# Reading mutations in a nanobody against a flavin reductase

The target is the FAD-binding FR-type domain of a probable flavin reductase from Aliivibrio fischeri.

Target sequence: MIVDGRVSKIVLASIKNNIYKVFITVNSPIKFIAGQFVMVTINGKKCPFSIANCPTKNHEIELHIGSSNKDCSLDIIEYFVDALVEEVAIELDAPHGNAWLR

Starting nanobody, numbered sequentially rather than by an antibody scheme: QVQLVESGGGLVQAGGSLRLSCAASRRFFIIVFMAWFRQAPGKEREFVAKIRSYTGRTTYGDSVKGRFTISRDKGKNTVYLQMDSLKPEDTAVYYCAALGVLLVYEELDRTQYWGQGTQVTVSS

The predicted pose of the binder on its target:
Amino acid sequence: MIVDGRVSKIVLASIKNNIYKVFITVNSPIKFIAGQFVMVTINGKKCPFSIANCPTKNHEIELHIGSSNKDCSLDIIEYFVDALVEEVAIELDAPHGNAWLR
Amino acid sequence: QVQLVESGGGLVQAGGSLRLSCAASRRFFIIVFMAWFRQAPGKEREFVAKIRSYTGRTTYGDSVKGRFTISRDKGKNTVYLQMDSLKPEDTAVYYCAALGVLLVYEELDRTQYWGQGTQVTVSS
Repeated sequence: MIVDGRVSKIVLASIKNNIYKVFITVNSPIKFIAGQFVMVTINGKKCPFSIANCPTKNHEIELHIGSSNKDCSLDIIEYFVDALVEEVAIELDAPHGNAWLR
Repeated sequence: QVQLVESGGGLVQAGGSLRLSCAASRRFFIIVFMAWFRQAPGKEREFVAKIRSYTGRTTYGDSVKGRFTISRDKGKNTVYLQMDSLKPEDTAVYYCAALGVLLVYEELDRTQYWGQGTQVTVSS
């Protein structure tokens, strides 16, 4: 399901590990269960992100961006920072994955 | 703090080319866009070119369209200005500028930084 969202907040969660929390307010509630993920298109590439917040908060999506300092990490954080600063909508393809998979 | 360092300026004959570069430090500073401005003696600072970090979208001032090209090297956090078909009217001090977000604090800190400038002189 394609849902529009707006980045509301970005927080540096770990300086040592370069982990960021990205908070996204969605225009339509996303019904998901723990362990499911969203797909976001970044630089023409579909990127999966685990949904980090509780399913009962289905109007806000929390993503954790954690990675090494490789170019891929730069593209991801630049995308979300650009979206926050420019106040542009982002497309979320959600939910994906099956919490029943072994 | 972010430091912007320009290089590549100099003296060139009309019709020639120069390539300017600007390197930015980025300790927890995520660049949203980088730009080039120029100022000739006795004139106001003029927009030359802008590149948006994520999208790569470029915008040019009317006086340089088709002659100048802005580009970016993500690996080095460096922006370039390729200046072709140079004219005496392009003589100016060229300044690099960056707008970004510092992510070390929980609050967004939108900050704009300017370089010291590099002289470009185009002789006829």

Every structure and outcome here is a computer prediction, not a laboratory measurement.

## Round 1: R26M, R52Y, S53G

This variant is predicted to bind much worse than the starting design, which remains the incumbent. No reliable pose emerges. Binder R26 had no stable contact and S53 only grazed target E78, but R52, in CDR2, formed a salt bridge with target D82 and lay against E86. Losing that positive charge is the likeliest cause.

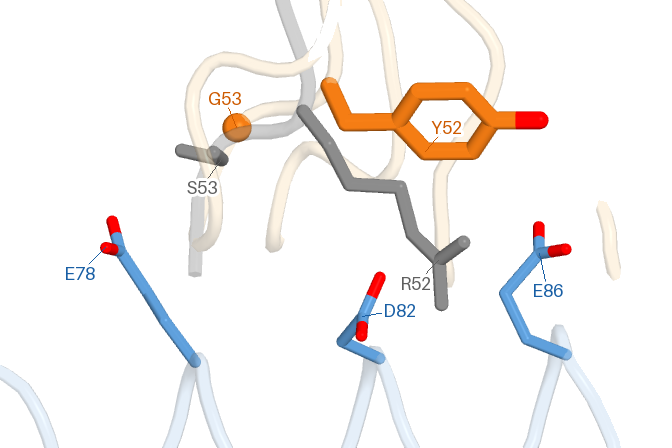
R52Y and S53G near target E78, D82 and E86, with old side chains gray, new ones orange and target residues blue. Each close-up shows one of several predicted models, with close polar atoms joined by dashes; the description keeps to bonds found in a majority of the models.

## Round 2: R52N, V101I

Predicted binding is again far weaker, with no dependable pose. Neutral asparagine cannot replace the salt bridge to target D82. Isoleucine also adds bulk where CDR3's V101 met target V81, so either mutation could be responsible.

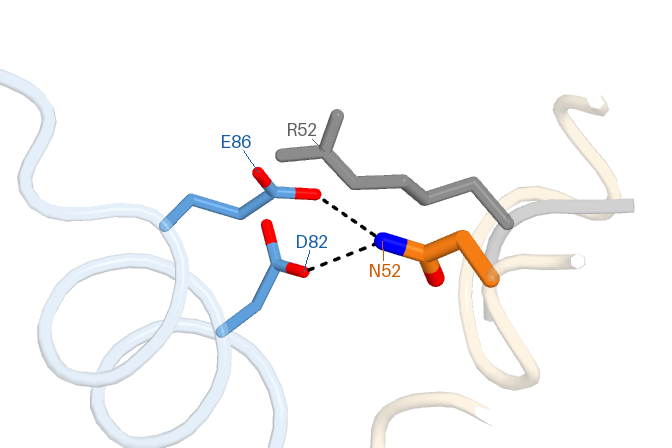
R52N beside target D82 and E86.

## Round 3: I30K, Y54L

The pair is predicted to bind much more weakly, and cannot be placed with confidence. Binder I30, in CDR1, rested on target E78 and V81; lysine might suit the acid but hardly the valine. Leucine replaces a CDR2 tyrosine that touched target I42, E78, Y79 and D82 and hydrogen-bonded to the N43 backbone.

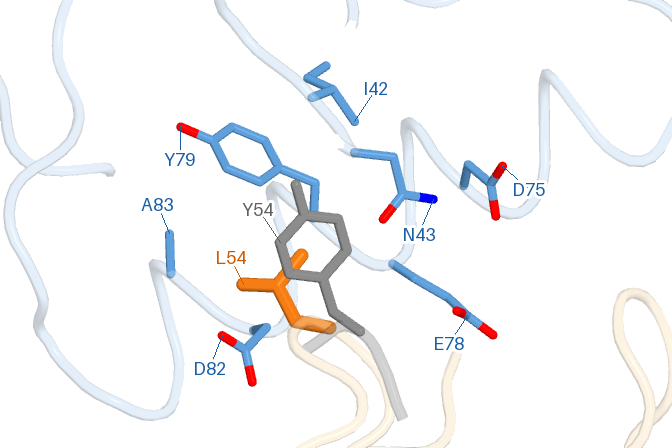
Y54L laid onto the earlier pose, near target I42, N43, E78, Y79 and D82.

## Round 4: Y54N, V104T

This design is predicted to bind better and becomes the incumbent, carrying both mutations forward. Binder N54 keeps only target Y79 and D82, so tyrosine's wider reach is apparently dispensable. In CDR3, where V104 had no stable contact, T104 makes a backbone-to-backbone hydrogen bond with target L12. Threonine may help by settling the loop, though neither mutation is tested alone.

Elsewhere, binder Y105 gains target L12 and A13, R27 hydrogen-bonds to target N18, and R52 leaves target E86.

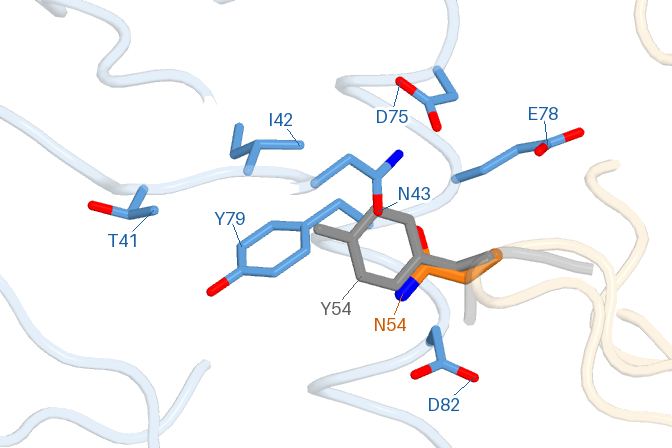
Y54N near target N43, E78, Y79 and D82.

## Round 5: F28E, V101R, Y105F

The result is predicted to bind far worse, with no credible pose. Binder F28 lay against target L12, I15 and Y20, and V101 against V81, so charges now replace two hydrophobic contacts. Y105F also removes the hydroxyl from a residue that hydrogen-bonded to the target's I15 backbone.

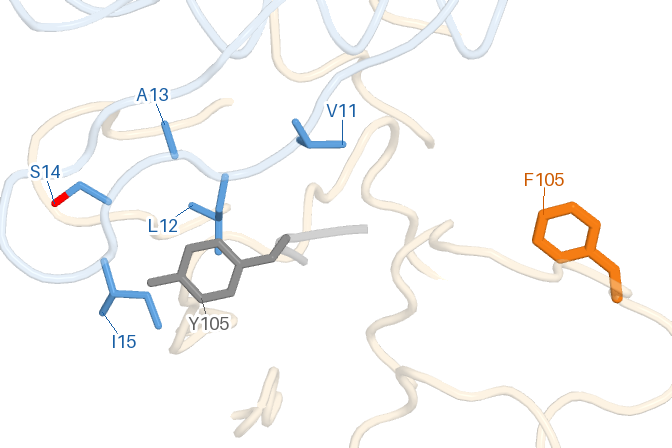
Y105F laid onto the earlier pose, beside target V11 through I15.

## Round 6: F33N, T104V, Y105F

These mutations are predicted to weaken binding, and the incumbent stays. Binder N33 only brushes target E86, which F33 rested against. Restoring V104 loses the backbone bond to target L12, while F105 still touches target I15 but gives up its hydrogen bond and the L12 and A13 contacts. Framework K74 also leaves target D75. A looser CDR3 is a plausible explanation.

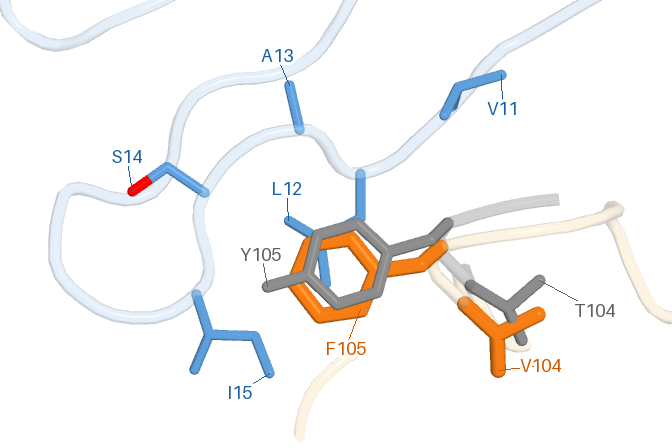
Y105F and T104V beside target V11 through I15.

## Round 7: R27V, F28G

This variant is expected to bind much more weakly, and its placement is unreliable. Binder R27 hydrogen-bonded to target N18 and the I15 backbone, which valine's side chain cannot do. Glycine removes the ring that covered target L12, I15 and Y20. Losing both CDR1 supports together may be too much.

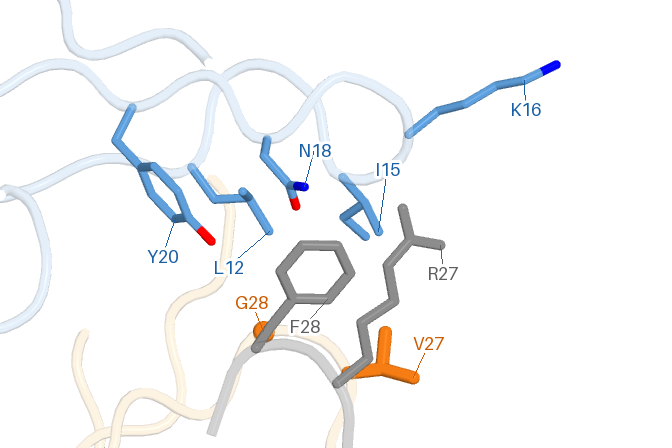
F28G and R27V near target L12, I15, N18 and Y20.

## Round 8: F28I, V101Y

The prediction is for far worse binding, again without a trustworthy pose. Binder I28 stays hydrophobic but lacks the flat ring that met target L12, I15 and Y20. Tyrosine may be too large for binder V101's place against target V81.

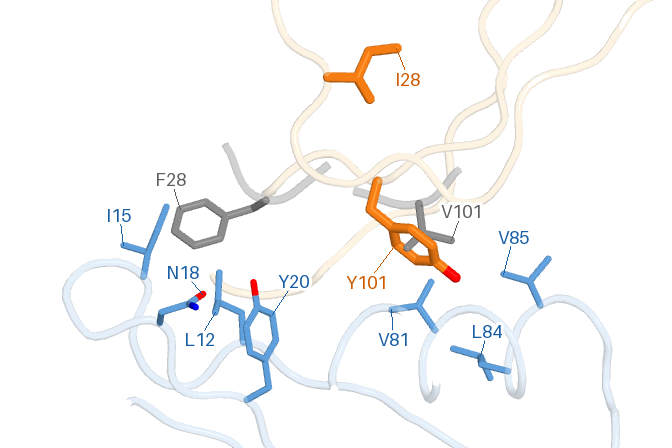
V101Y and F28I near target L12, I15, Y20 and V81.

## Round 9: N54V, Y105E, E107G

The new design is predicted to bind more tightly and takes over as incumbent with all three mutations. Binder V54 adds target E78 to Y79 and D82, perhaps because a compact nonpolar group fits against the carbon portions of these helix side chains. E105 keeps only target L12, and G107, like the glutamate before it, just skims target I10 and V11.

Contacts also move elsewhere. Binder K50 gains a salt bridge with target E86, R52 returns to E86, and L103 reaches target V81. Binder R27 lets go of target N18, and F28 of L12 and I15. No single mutation can be credited.

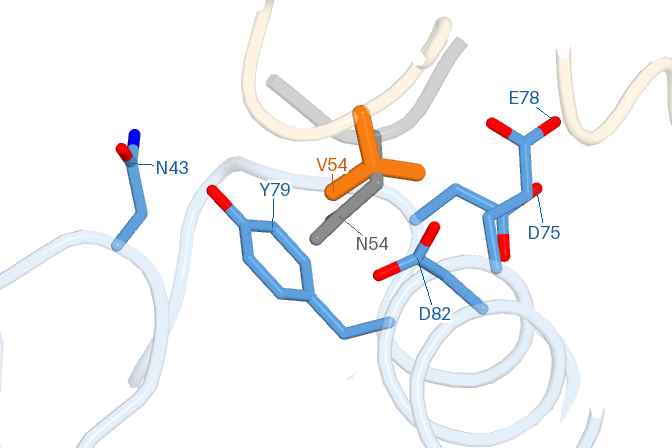
N54V near target E78, Y79 and D82.

## Round 10: R52P, R110Y

Binding is predicted to be much weaker, with no convincing pose. Proline removes the binder's salt bridge to target D82 and constrains the CDR2 backbone. Tyrosine replaces CDR3's R110, which leaned on target V85, and may add to the damage.

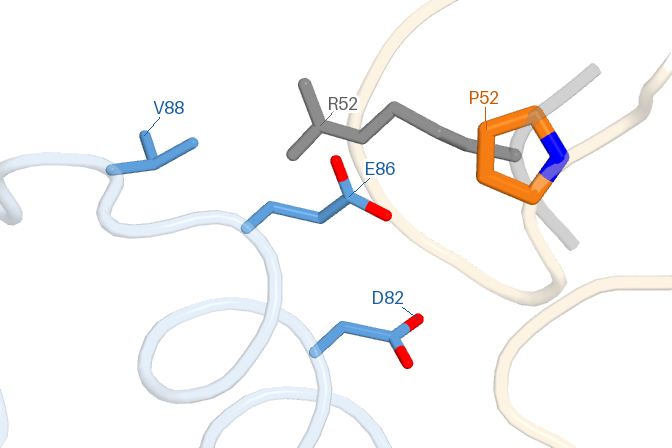
R52P near target D82, E86 and V88.

## Round 11: F33L, R52D

This pair is also predicted to bind far worse and yields no reliable pose. Binder F33 hardly touched target E86, so suspicion falls on the aspartate, which would face the like charges of target D82 and E86.

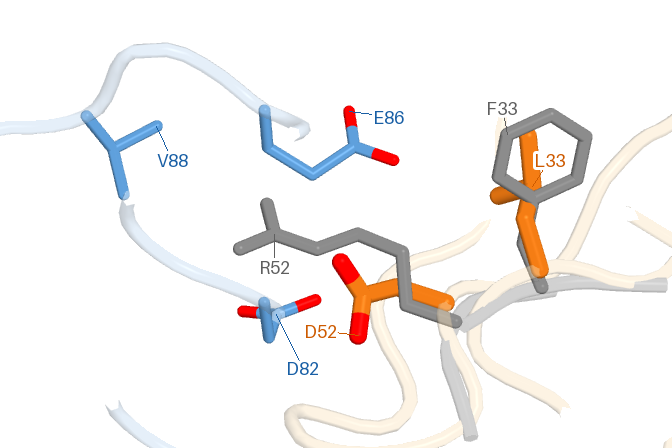
R52D and F33L laid onto the earlier pose, near target D82, E86 and V88.

## Round 12: R52E, T104Y

The variant is predicted to bind much more weakly, and its pose shifts. Binder E52 has no stable contact, K50 loses its bridge to target E86, and L103 leaves target I77 and V81. Binder R27 regains target I15 and N18, and F28 regains L12, without compensating. Y104 keeps the backbone bond to target L12, so that bond does not require threonine, and charge repulsion at binder position 52 looks the likelier problem.

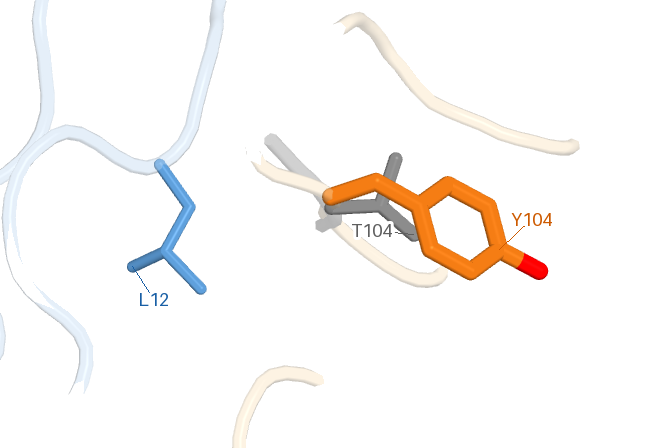
T104Y beside target L12.

## Round 13: F28G, L103I

This design is predicted to bind far better and becomes the incumbent, keeping both mutations. Binder I103 retains leucine's contacts with target I10, Y20, I77 and V81 and adds V11 and L12, while binder L108 gains target I10. Isoleucine branches closer to the backbone, which may suit this hydrophobic patch between strands and helix.

Binder position 28 has no stable contact before or after. Unlike in round 7, glycine removes an idle ring and R27 remains, which may explain the contrast. The two mutations' shares cannot be separated.

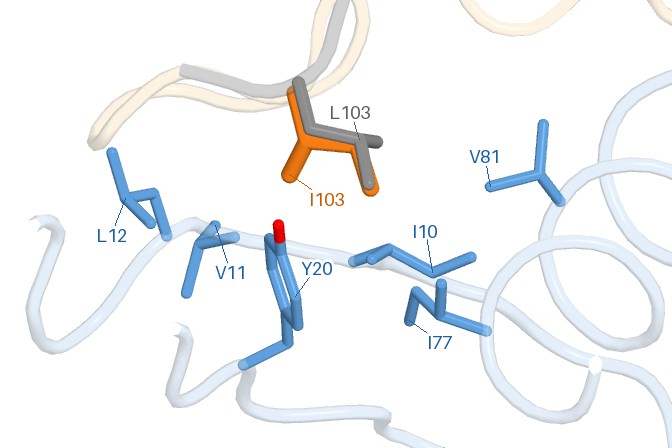
L103I among target I10, V11, L12, Y20, I77 and V81.

## Round 14: F33Y, L108V

Predicted binding is about the same, so the incumbent stays. Binder Y33 grazes target E86 as phenylalanine did. The shorter V108, in CDR3, keeps target L84 but loses I10 and V81, at little apparent cost.

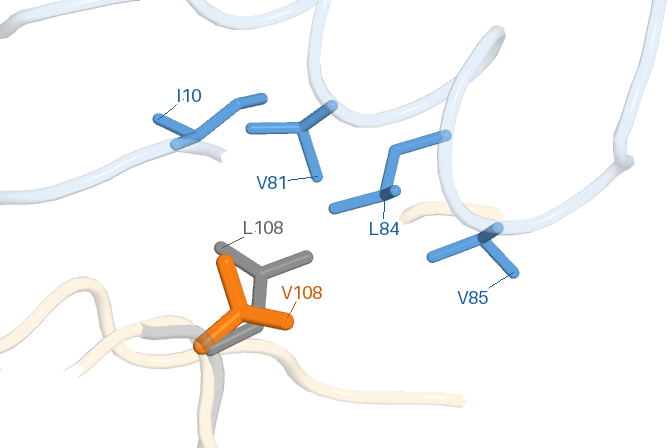
L108V near target I10, V81, L84 and V85.

## Round 15: L108V, D109E

This variant is predicted to bind about as tightly as the incumbent and is not kept. Binder V108 again touches only target L84, and neither acid at binder position 109 makes a lasting contact.

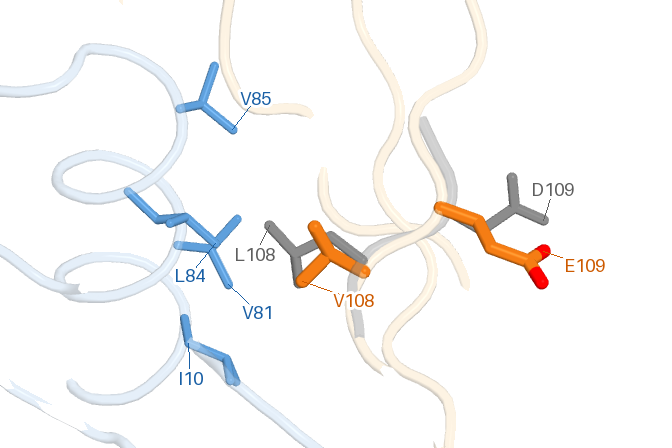
L108V and D109E, with target I10, V81, L84 and V85.

## Round 16: F33Y, T111H

Predicted binding is essentially unchanged, and the incumbent stands. Binder Y33 again just brushes target E86, while CDR3 position 111 has no stable contact as threonine or histidine.

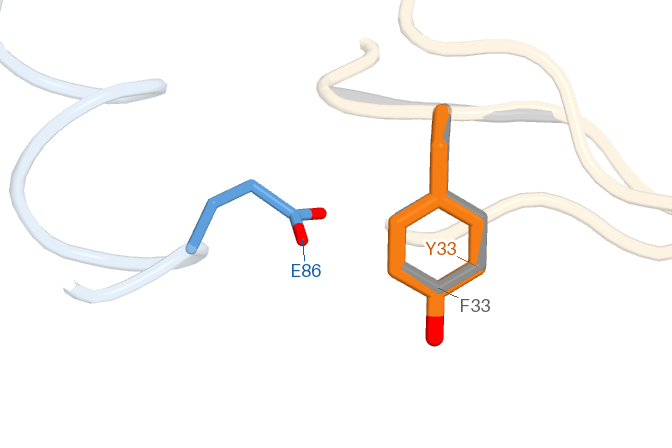
F33Y beside target E86.

## What the predictions favor

The best design comes from round 13 and carries F28G, Y54V, L103I, V104T, Y105E and E107G. It is predicted to bind far better than the start, with a confidently modelled interface.

Final sequence: QVQLVESGGGLVQAGGSLRLSCAASRRGFIIVFMAWFRQAPGKEREFVAKIRSVTGRTTYGDSVKGRFTISRDKGKNTVYLQMDSLKPEDTAVYYCAALGVLITEEGLDRTQYWGQGTQVTVSS

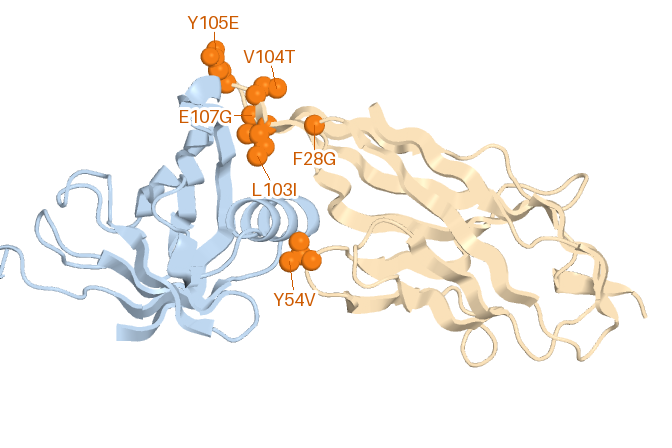
The final complex, with the target pale blue, the binder pale orange and side chains that differ from the start as orange spheres.

The predictions favor hydrophobic side chains on the target's strand-and-helix patch. Binder I103 covers target I10, V11, L12, Y20, I77 and V81, and neighboring T104 pairs its backbone with L12. Leucine or valine at binder position 108 serves against target L84. Along the helix, compact nonpolar residues fit: binder I30 and V101 on target V81, V32 on V85, and V54 on E78, Y79 and D82.

The target's acids favor positive partners. Binder R52 pairs with target D82, K50 with E86, R26 with E78, and framework K76 with D75.

Above all, the predictions argue against replacing binder R52, and against adding charge or bulk at V101 or charge at I30. Every such variant is predicted to bind far worse, although each carried other mutations too.